# Recognition of ribosomal protein bS20 by an antibody Fv

A binder at this site on the bacterial small ribosomal subunit protein bS20 must satisfy several kinds of chemistry at once. Helical segments offer aliphatic side chains, a turn of small residues offers mostly backbone, and two carboxylates lie nearby, while the chain ends in a short tail. The problem is to cover the nonpolar surface without leaving polar groups unpartnered.

Target sequence: MPNTSSAKKALKQSQTKASRNRRFSALYKETLKAFQKSLASGATDGLEILAKLYSRIDTLVKKNILHINNGSRKKSRFAKMLKAVSVKS

Starting Fv: VH: QVQLVQSGAEVKKPGSSVKVSCKASGYNFNKNYISWVRQAPGQGLEYLGIINLPLDGTNYNEKFKGRVTITADKSTSTAYMELSSLRSEDTAVYYCARGRYSIERGVILWDVWGQGTMVTVSS VL: DVVMTQSPLSLPVTLGQPASISCRSSQSLQDSYGNNYLYWFQQRPGQSPRRLIYKASNRASGVPDRFSGSGSGTDFTLKISRVEAEDVGVYYCMQNYKGPSTFGQGTKLEIK

This is the structural model for those sequences.
């Protein structure tokens, strides 16, 4: 059993951090869905959404939800997806 | 030269389905989009849907409520649009068009259109 | 969906005179970099549409310089400086900033 003051504070902080991490992961997943839909539909806002997706990944790395190497691999993969639909004019 | 050649005109009964083909030549089919648009007699253009060949994605106009299916055969450079549960108001010319994202111009160019396929739905 | 509204819907023009077609969108077509994702298409009688203008103001290859596009945000204009007989047809604006792509109603250009 946690001691009264110190253990209660540590538990509350852990629960608050877990809730925050779920929120940031949900925002990332939302932005990823929007990126995939933009590319599939032929909408032209894909580059703009990719920039937002990079920002979401950077937040996940900063909050230690995602390792920096995993963040870099995700960014590279998503950049390649946009490039795959692009042709040089 | 870049070309999109569509299948011939069709006459259909209400409740049936139609599948229109769009054969591409003169470019890399697998690196581009194909969109489908229709035009009822005397009326404007209406978007049906699109296929993203590089990523194998599709997107459809919600108005058609899953009646439209767009597919492609990469080995023959041919896209298909199938419209099911046909009604008389589906009588239209159906067009395919190439979408090409130009990274330098930041836009999908929509630069080549098929010749159109007349679909007549009569009771 | 983004609603595209053209005016006029019918445009009789004397040969050699200018013509102007307006297109208005229900949402901005301008991205954070200032690009406007608005197209103009021409459909001659009995033919498929052909692209005239992309990204609001850029003339497609093979399009005569008497055609020009302008505007930003929600208000766009196609101009023909001197109408020729071959310009007869229906002109459509289209947006492809947000899916699904949507078209204006069309403007029928006729020689009077």

All structures and outcomes here are computed predictions, and none has been measured. Binder residues are marked HC (heavy chain) or LC (light chain), and unmarked residues belong to the target. Numbering is sequential along each chain. Each candidate is made from and compared with the baseline, the best design so far.

## 1. HC Ile50 and HC Arg105

With phenylalanine in place of HC Ile50 and valine in place of HC Arg105, predicted binding is worse than the baseline's. The isoleucine rests against Ser41, and the arginine grazes Ser89. A ring may crowd the turn, but the candidate cannot be placed reliably, and neither mutation is kept.

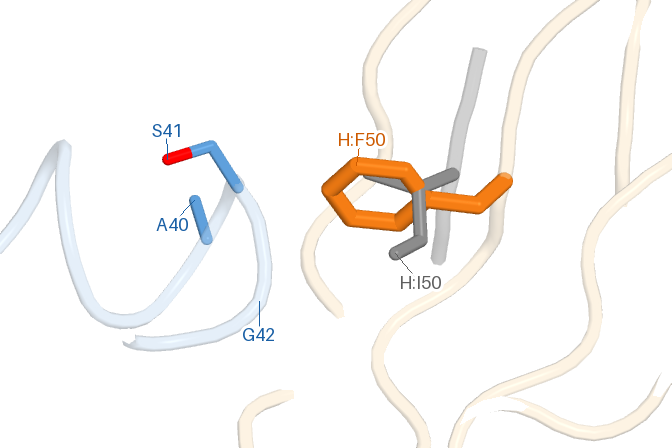
Phenylalanine (orange) in place of HC Ile50 (gray), with target residues Ala40, Ser41 and Gly42 (blue). Throughout, dashed lines are the polar contacts of just the one model drawn; the text goes by what most predictions agree on, which may be fewer bonds.

## 2. HC Ile50 and HC Pro54

For serine in place of HC Ile50 and tryptophan in place of HC Pro54, the predicted outcome is a loss of affinity. The proline lies against Ala84 and Val85. Tryptophan may be too large there, or serine too small to cover Ser41, but no dependable structure decides the matter. The baseline stands.

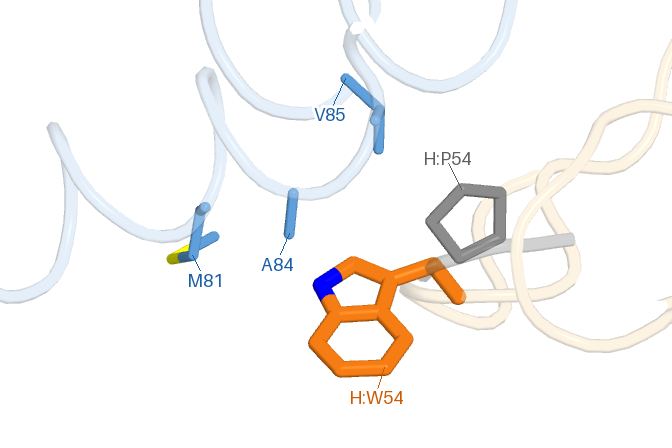
Tryptophan in place of HC Pro54, with Met81, Ala84 and Val85.

## 3. HC Ser102 and LC Lys98

The form with threonine in place of HC Ser102 and glutamine in place of LC Lys98 is expected to grip about as tightly as the baseline. Threonine settles against Val87, which serine only brushes, while glutamine gives up the salt bridge to Asp45. The effects may cancel, and neither mutation is adopted.

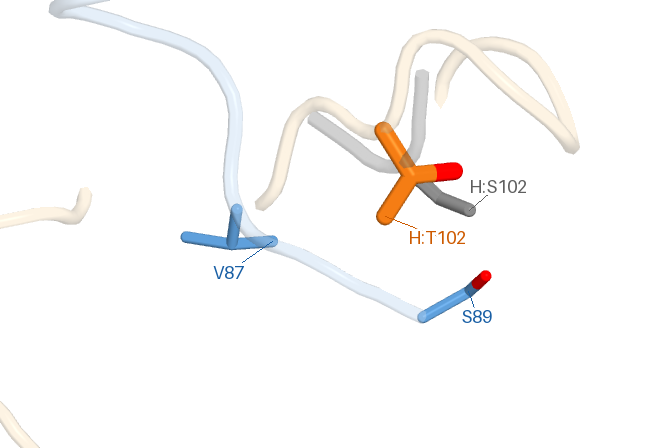
Threonine in place of HC Ser102, with Val87 and Ser89.

## 4. HC Ser102 and LC Tyr97

Asparagine in place of HC Ser102 and histidine in place of LC Tyr97 leave predicted binding much as it is. Asparagine hydrogen-bonds to the Val87 backbone, and HC Ile103 gains contacts with Leu82 and Ser86. Histidine stays against Asp45 but trades tyrosine's hydrogen bond to Glu48 for one to Thr44. The added contacts bring no evident advantage, so the baseline remains.

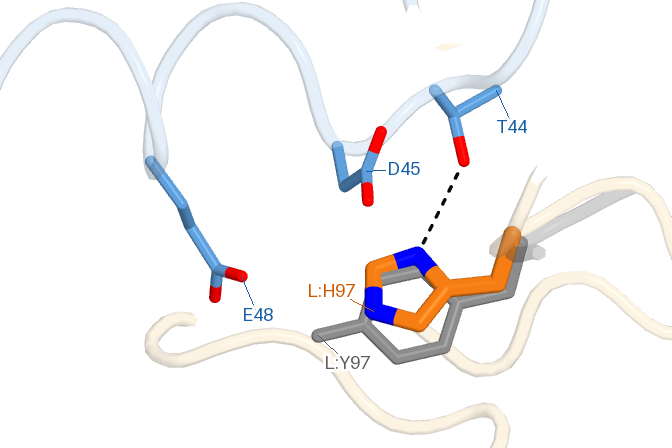
Histidine in place of LC Tyr97, with Thr44, Asp45 and Glu48.

## 5. HC Arg105 and LC Tyr97

With methionine in place of HC Arg105 and lysine in place of LC Tyr97, computed binding is on par with the baseline's. Attraction between lysine and Asp45 or Glu48 might make up for tyrosine's contacts with them, although the new geometry is uncertain. The pair is set aside.

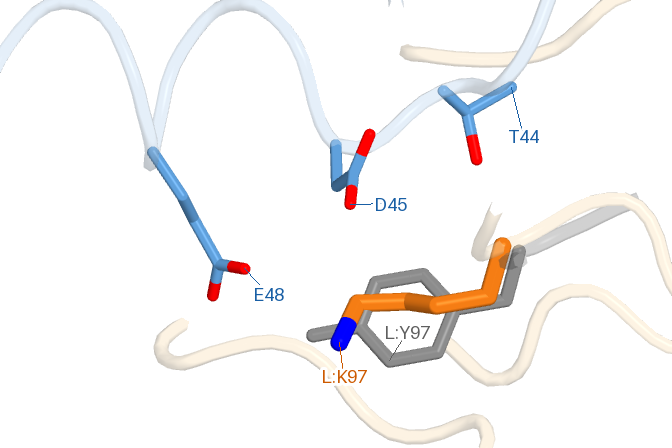
Lysine in place of LC Tyr97, with Thr44, Asp45 and Glu48.

## 6. HC Ile103 and LC Asn96

For asparagine in place of HC Ile103 and tyrosine in place of LC Asn96, the prediction is lower affinity. In the baseline, which is retained, HC Ile103 meets Ser86, and LC Asn96 hydrogen-bonds to Thr44 and the Gly42 backbone. Tyrosine may not fit so near the turn, but its position is unresolved, and either mutation could be responsible.

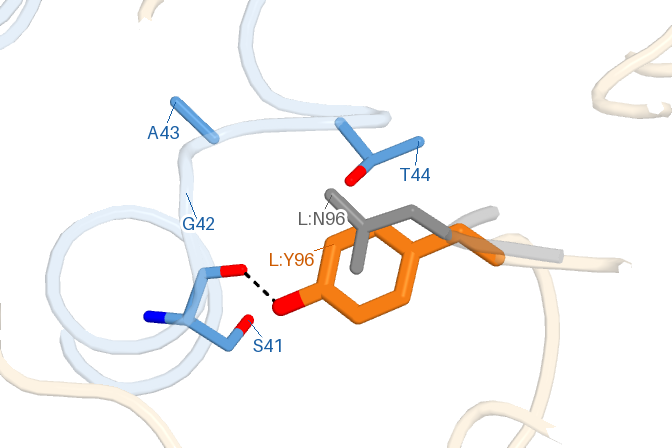
Tyrosine in place of LC Asn96, with Gly42, Ala43 and Thr44.

## 7. HC Leu55 and HC Gly57

The candidate with phenylalanine in place of HC Leu55 and lysine in place of HC Gly57 is predicted to grip less tightly. Leucine fits a nonpolar patch of Leu39, Met81 and Val85, and glycine skims Ala40. Both replacements add bulk, so crowding is plausible, though no trustworthy model shows it. Both are dropped.

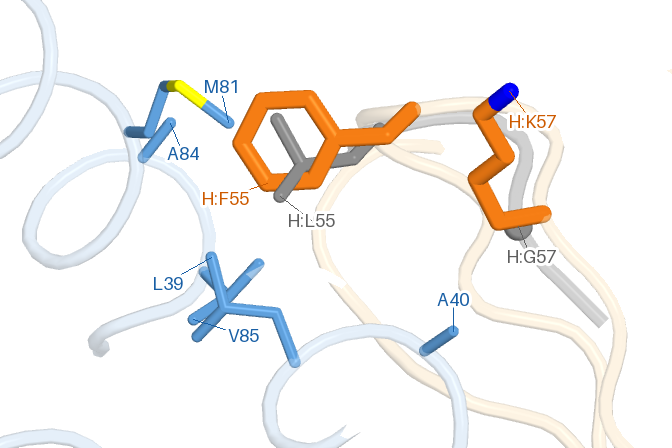
Phenylalanine in place of HC Leu55 and lysine in place of HC Gly57, with Leu39, Ala40, Met81 and Val85.

## 8. LC Ser32

Arginine in place of LC Ser32 leaves modelled binding about the same. Serine hydrogen-bonds to Glu48 through both backbone and hydroxyl, whereas arginine only brushes Glu48 and Ala51. Charge attraction, or a new contact between HC Ile103 and Leu82, may offset the lost bonds. Serine stays.

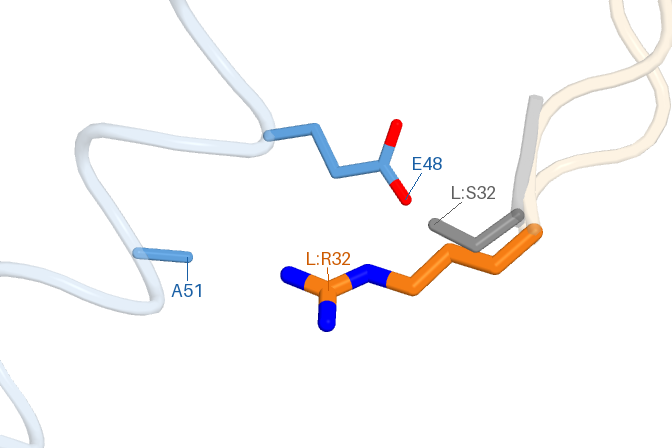
Arginine in place of LC Ser32, with Glu48 and Ala51.

## 9. HC Asn52 and LC Ser32

With isoleucine in place of HC Asn52 and aspartate in place of LC Ser32, predicted binding falls below the baseline's. The new arrangement is unclear, but chemistry suggests two costs: isoleucine cannot reproduce asparagine's hydrogen bond to the Leu39 backbone, and aspartate would bring like charge toward Glu48. Neither is kept.

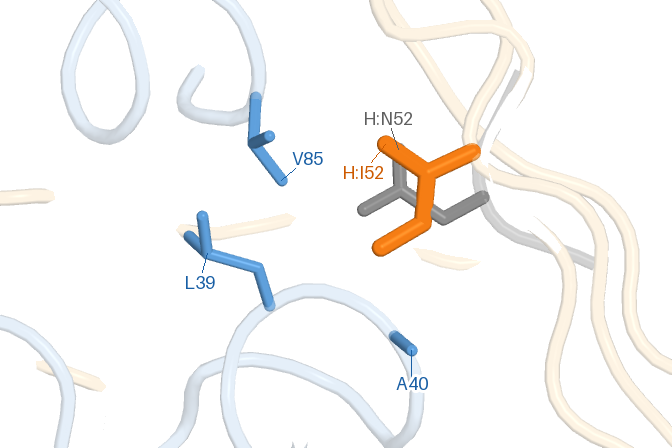
Isoleucine in place of HC Asn52, with Leu39, Ala40 and Val85.

## 10. HC Gly57 and HC Gly106

For alanine in place of HC Gly57 and asparagine in place of HC Gly106, the predicted outcome is a gain of affinity. Alanine turns a glancing contact with Ala40 into packing. Asparagine just reaches Thr44 and Leu47, where glycine has no steady partner. Replacing glycines may also stiffen the loops. Both mutations enter the baseline.

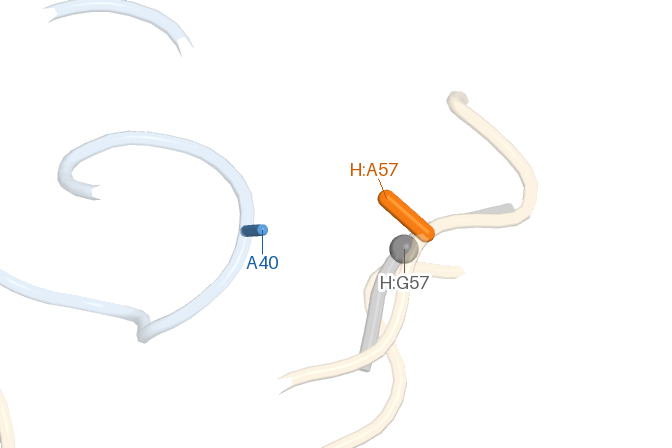
Alanine in place of HC Gly57, with Ala40.

## 11. HC Pro54 and LC Asn96

The form with tyrosine in place of HC Pro54 and leucine in place of LC Asn96 is expected to grip far less tightly. It yields no reliable complex and is discarded. Leucine's side chain cannot hydrogen-bond to Gly42, and tyrosine may disturb proline's close fit against Ala84 and Val85.

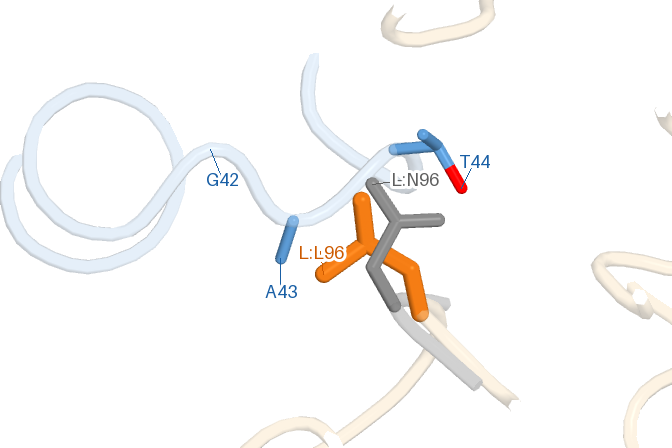
Leucine in place of LC Asn96, with Gly42, Ala43 and Thr44.

## 12. HC Tyr101 and LC Tyr37

Serine in place of HC Tyr101 and leucine in place of LC Tyr37 leave predicted binding essentially unchanged. HC Tyr101 covers Leu82, Val85 and Ser86 and pairs its backbone with that of Val87. Serine instead hydrogen-bonds to the Val85 backbone and touches Ser86 and Val87, while leucine preserves the contact with Thr44. Gains and losses here and nearby appear to balance, and the baseline holds.

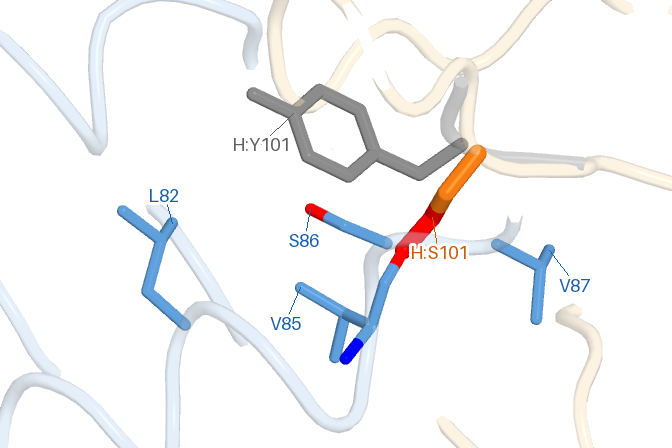
Serine in place of HC Tyr101, with Leu82, Val85, Ser86 and Val87.

## 13. HC Asn32 and LC Lys98

With methionine in place of HC Asn32 and valine in place of LC Lys98, computed binding is far worse than the baseline's. Valine cannot form the Asp45 salt bridge, yet candidate 3 tolerates that loss. Its branched shape may matter, or the replacement of an asparagine that grazes Val87. Without a credible structure the cause stays open, and both are rejected.

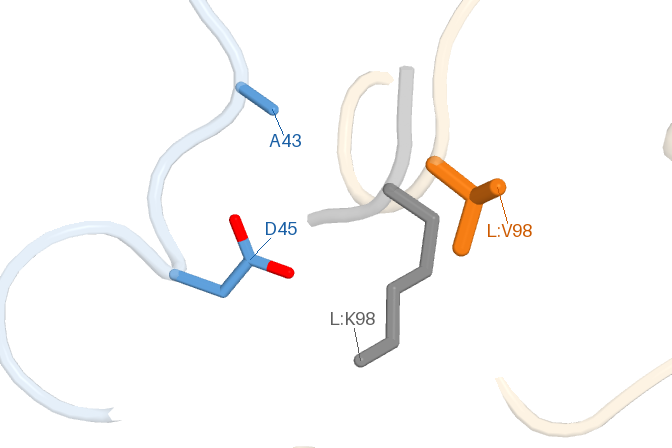
Valine in place of LC Lys98, with Ala43 and Asp45.

## 14. HC Ile103 and HC Ile108

For leucine in place of HC Ile103 and valine in place of HC Ile108, the prediction is higher affinity. Leucine shifts the packing from Ser86 to Leu82, a better nonpolar match, while its backbone hydrogen-bonds to Ser86. Valine releases Gly42 but keeps Thr44, and HC Asn106 gains a hydrogen bond to the Thr44 backbone. The loop seems better seated, and both mutations are carried forward.

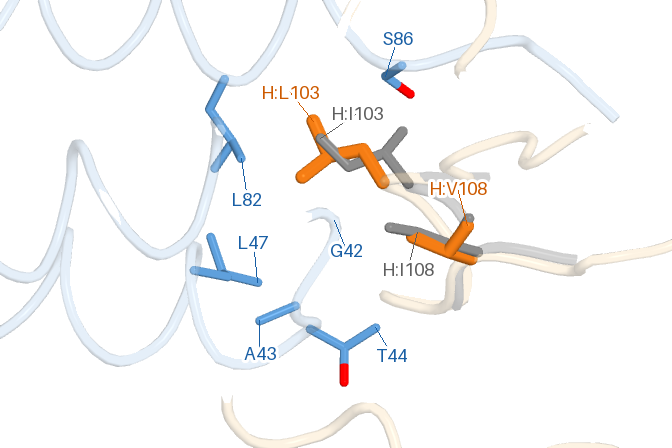
Leucine in place of HC Ile103 and valine in place of HC Ile108, with Gly42, Thr44, Leu82 and Ser86.

## 15. HC Tyr33

The binder with phenylalanine in place of HC Tyr33 is predicted to hold the target less tightly. The ring still meets Gly42 but loses Val85, and the bond from HC Asn106 to Thr44 disappears. Only a hydroxyl is removed, which suggests that it helps position the ring and its neighbours. Tyrosine stays.

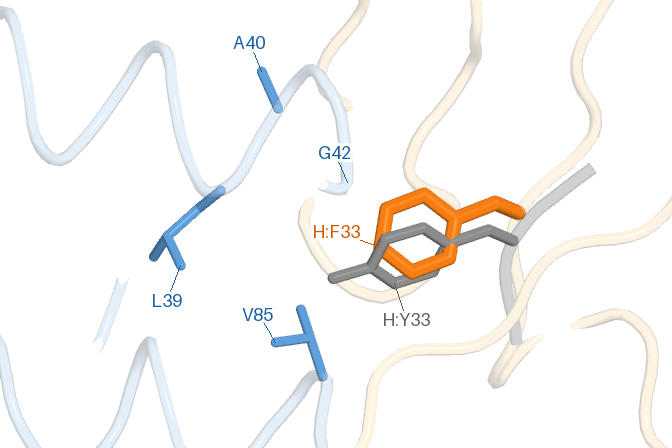
Phenylalanine in place of HC Tyr33, with Leu39, Gly42 and Val85.

## 16. HC Asn59 and HC Trp110

Glycine in place of HC Asn59 and histidine in place of HC Trp110 greatly weaken predicted binding. Asparagine's packing against Ala40 and Ser41 dwindles to a faint touch on Ala40, histidine loses tryptophan's slight contact with Gly42, and HC Asn106 again loses its bond to Thr44. The turn probably lacks support, and the baseline is retained.

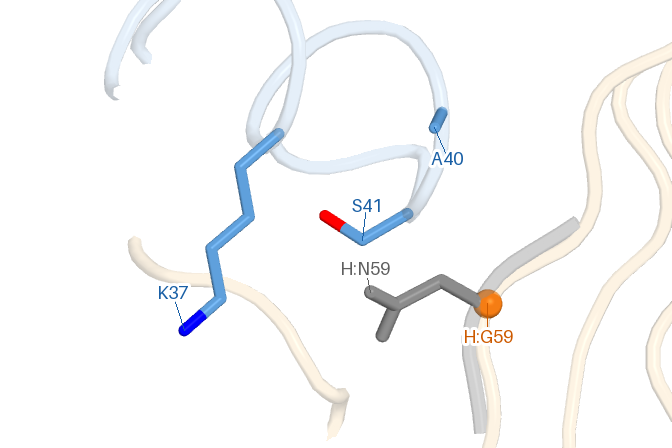
Glycine in place of HC Asn59, with Lys37, Ala40 and Ser41.

## 17. LC Tyr37

With glutamine in place of LC Tyr37, modelled binding is better than the baseline's. Glutamine keeps the packing against Thr44 and adds a hydrogen bond to it. LC Ser32 closes on Glu48, and LC Tyr33 on Leu47 and Glu48. These gains apparently outweigh the bonds LC Asn96 loses to Gly42 and the Thr44 side chain. Glutamine joins the baseline.

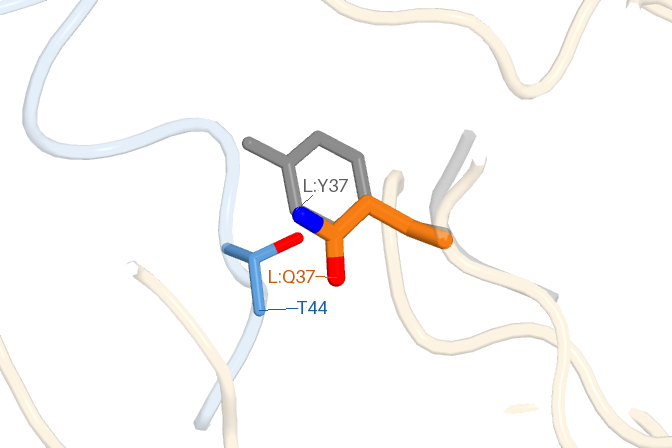
Glutamine in place of LC Tyr37, with Thr44.

## 18. HC Ser102 and HC Arg105

For isoleucine in place of HC Ser102 and glutamine in place of HC Arg105, the predicted outcome is a gain of affinity. Isoleucine lies against Ser89, whereas serine only skims the tail. Glutamine, like arginine, scarcely reaches Ser89. HC Asn52 gains contact with Val85 as HC Leu55 loses it, HC Leu103 trades its Ser86 bond for packing on Lys83, and HC Asn106 meets Leu47. Broader packing may explain the result, and both mutations are kept.

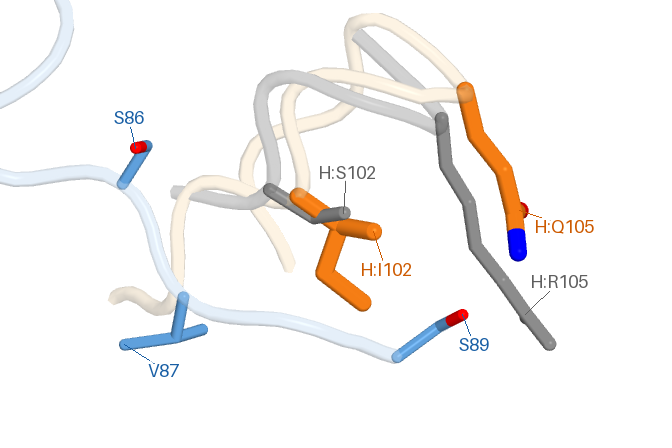
Isoleucine in place of HC Ser102 and glutamine in place of HC Arg105, with Ser86, Val87 and Ser89.

## What the site asks of a binder

Candidate 18 is the best overall, with predicted binding far better than that of the starting Fv. It carries HC Ala57, HC Ile102, HC Leu103, HC Gln105, HC Asn106, HC Val108 and LC Gln37.

Final Fv: VH: QVQLVQSGAEVKKPGSSVKVSCKASGYNFNKNYISWVRQAPGQGLEYLGIINLPLDATNYNEKFKGRVTITADKSTSTAYMELSSLRSEDTAVYYCARGRYILEQNVVLWDVWGQGTMVTVSS VL: DVVMTQSPLSLPVTLGQPASISCRSSQSLQDSYGNNQLYWFQQRPGQSPRRLIYKASNRASGVPDRFSGSGSGTDFTLKISRVEAEDVGVYYCMQNYKGPSTFGQGTKLEIK

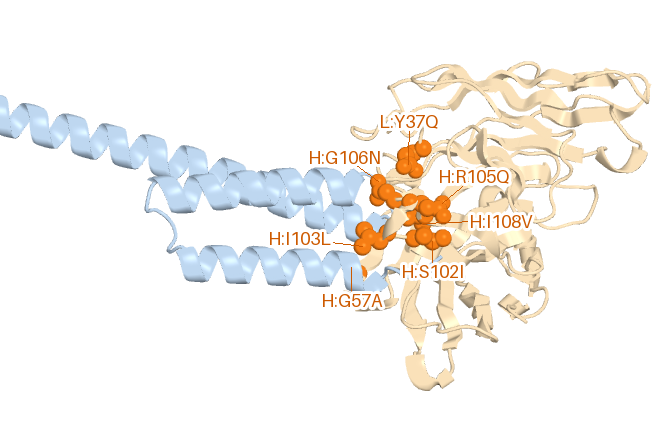
The final complex, with the target pale blue, the binder pale orange and side chains that differ from the start as orange spheres.

On the helices, the predictions favor compact nonpolar side chains: HC Pro54 at Ala84 and Val85, HC Leu55 at Leu39 and Met81, HC Ala57 at Ala40, HC Ile50 at Ser41, and HC Leu103 among Leu47, Leu82 and Lys83. HC Arg100, HC Tyr101 and HC Ile102 hold the tail, where there appears to be more latitude.

Around the turn they favor neutral hydrogen-bonding groups. HC Tyr33 and HC Asn52 engage the Leu39 backbone, while HC Asn106, LC Gln37 and the backbone of LC Asn96 converge on Thr44. LC Ser32, LC Tyr97 and LC Lys98 supply polar partners for Asp45 and Glu48, where extra positive charge brings no predicted gain.

The predictions argue against removing the HC Tyr33 hydroxyl. Less certainly, because the mutations come in pairs, they also disfavor bulky residues at HC positions 50, 54, 55 and 57, loss of the amides at HC Asn52, HC Asn59 and LC Asn96, valine at LC position 98, and an added carboxylate facing Glu48.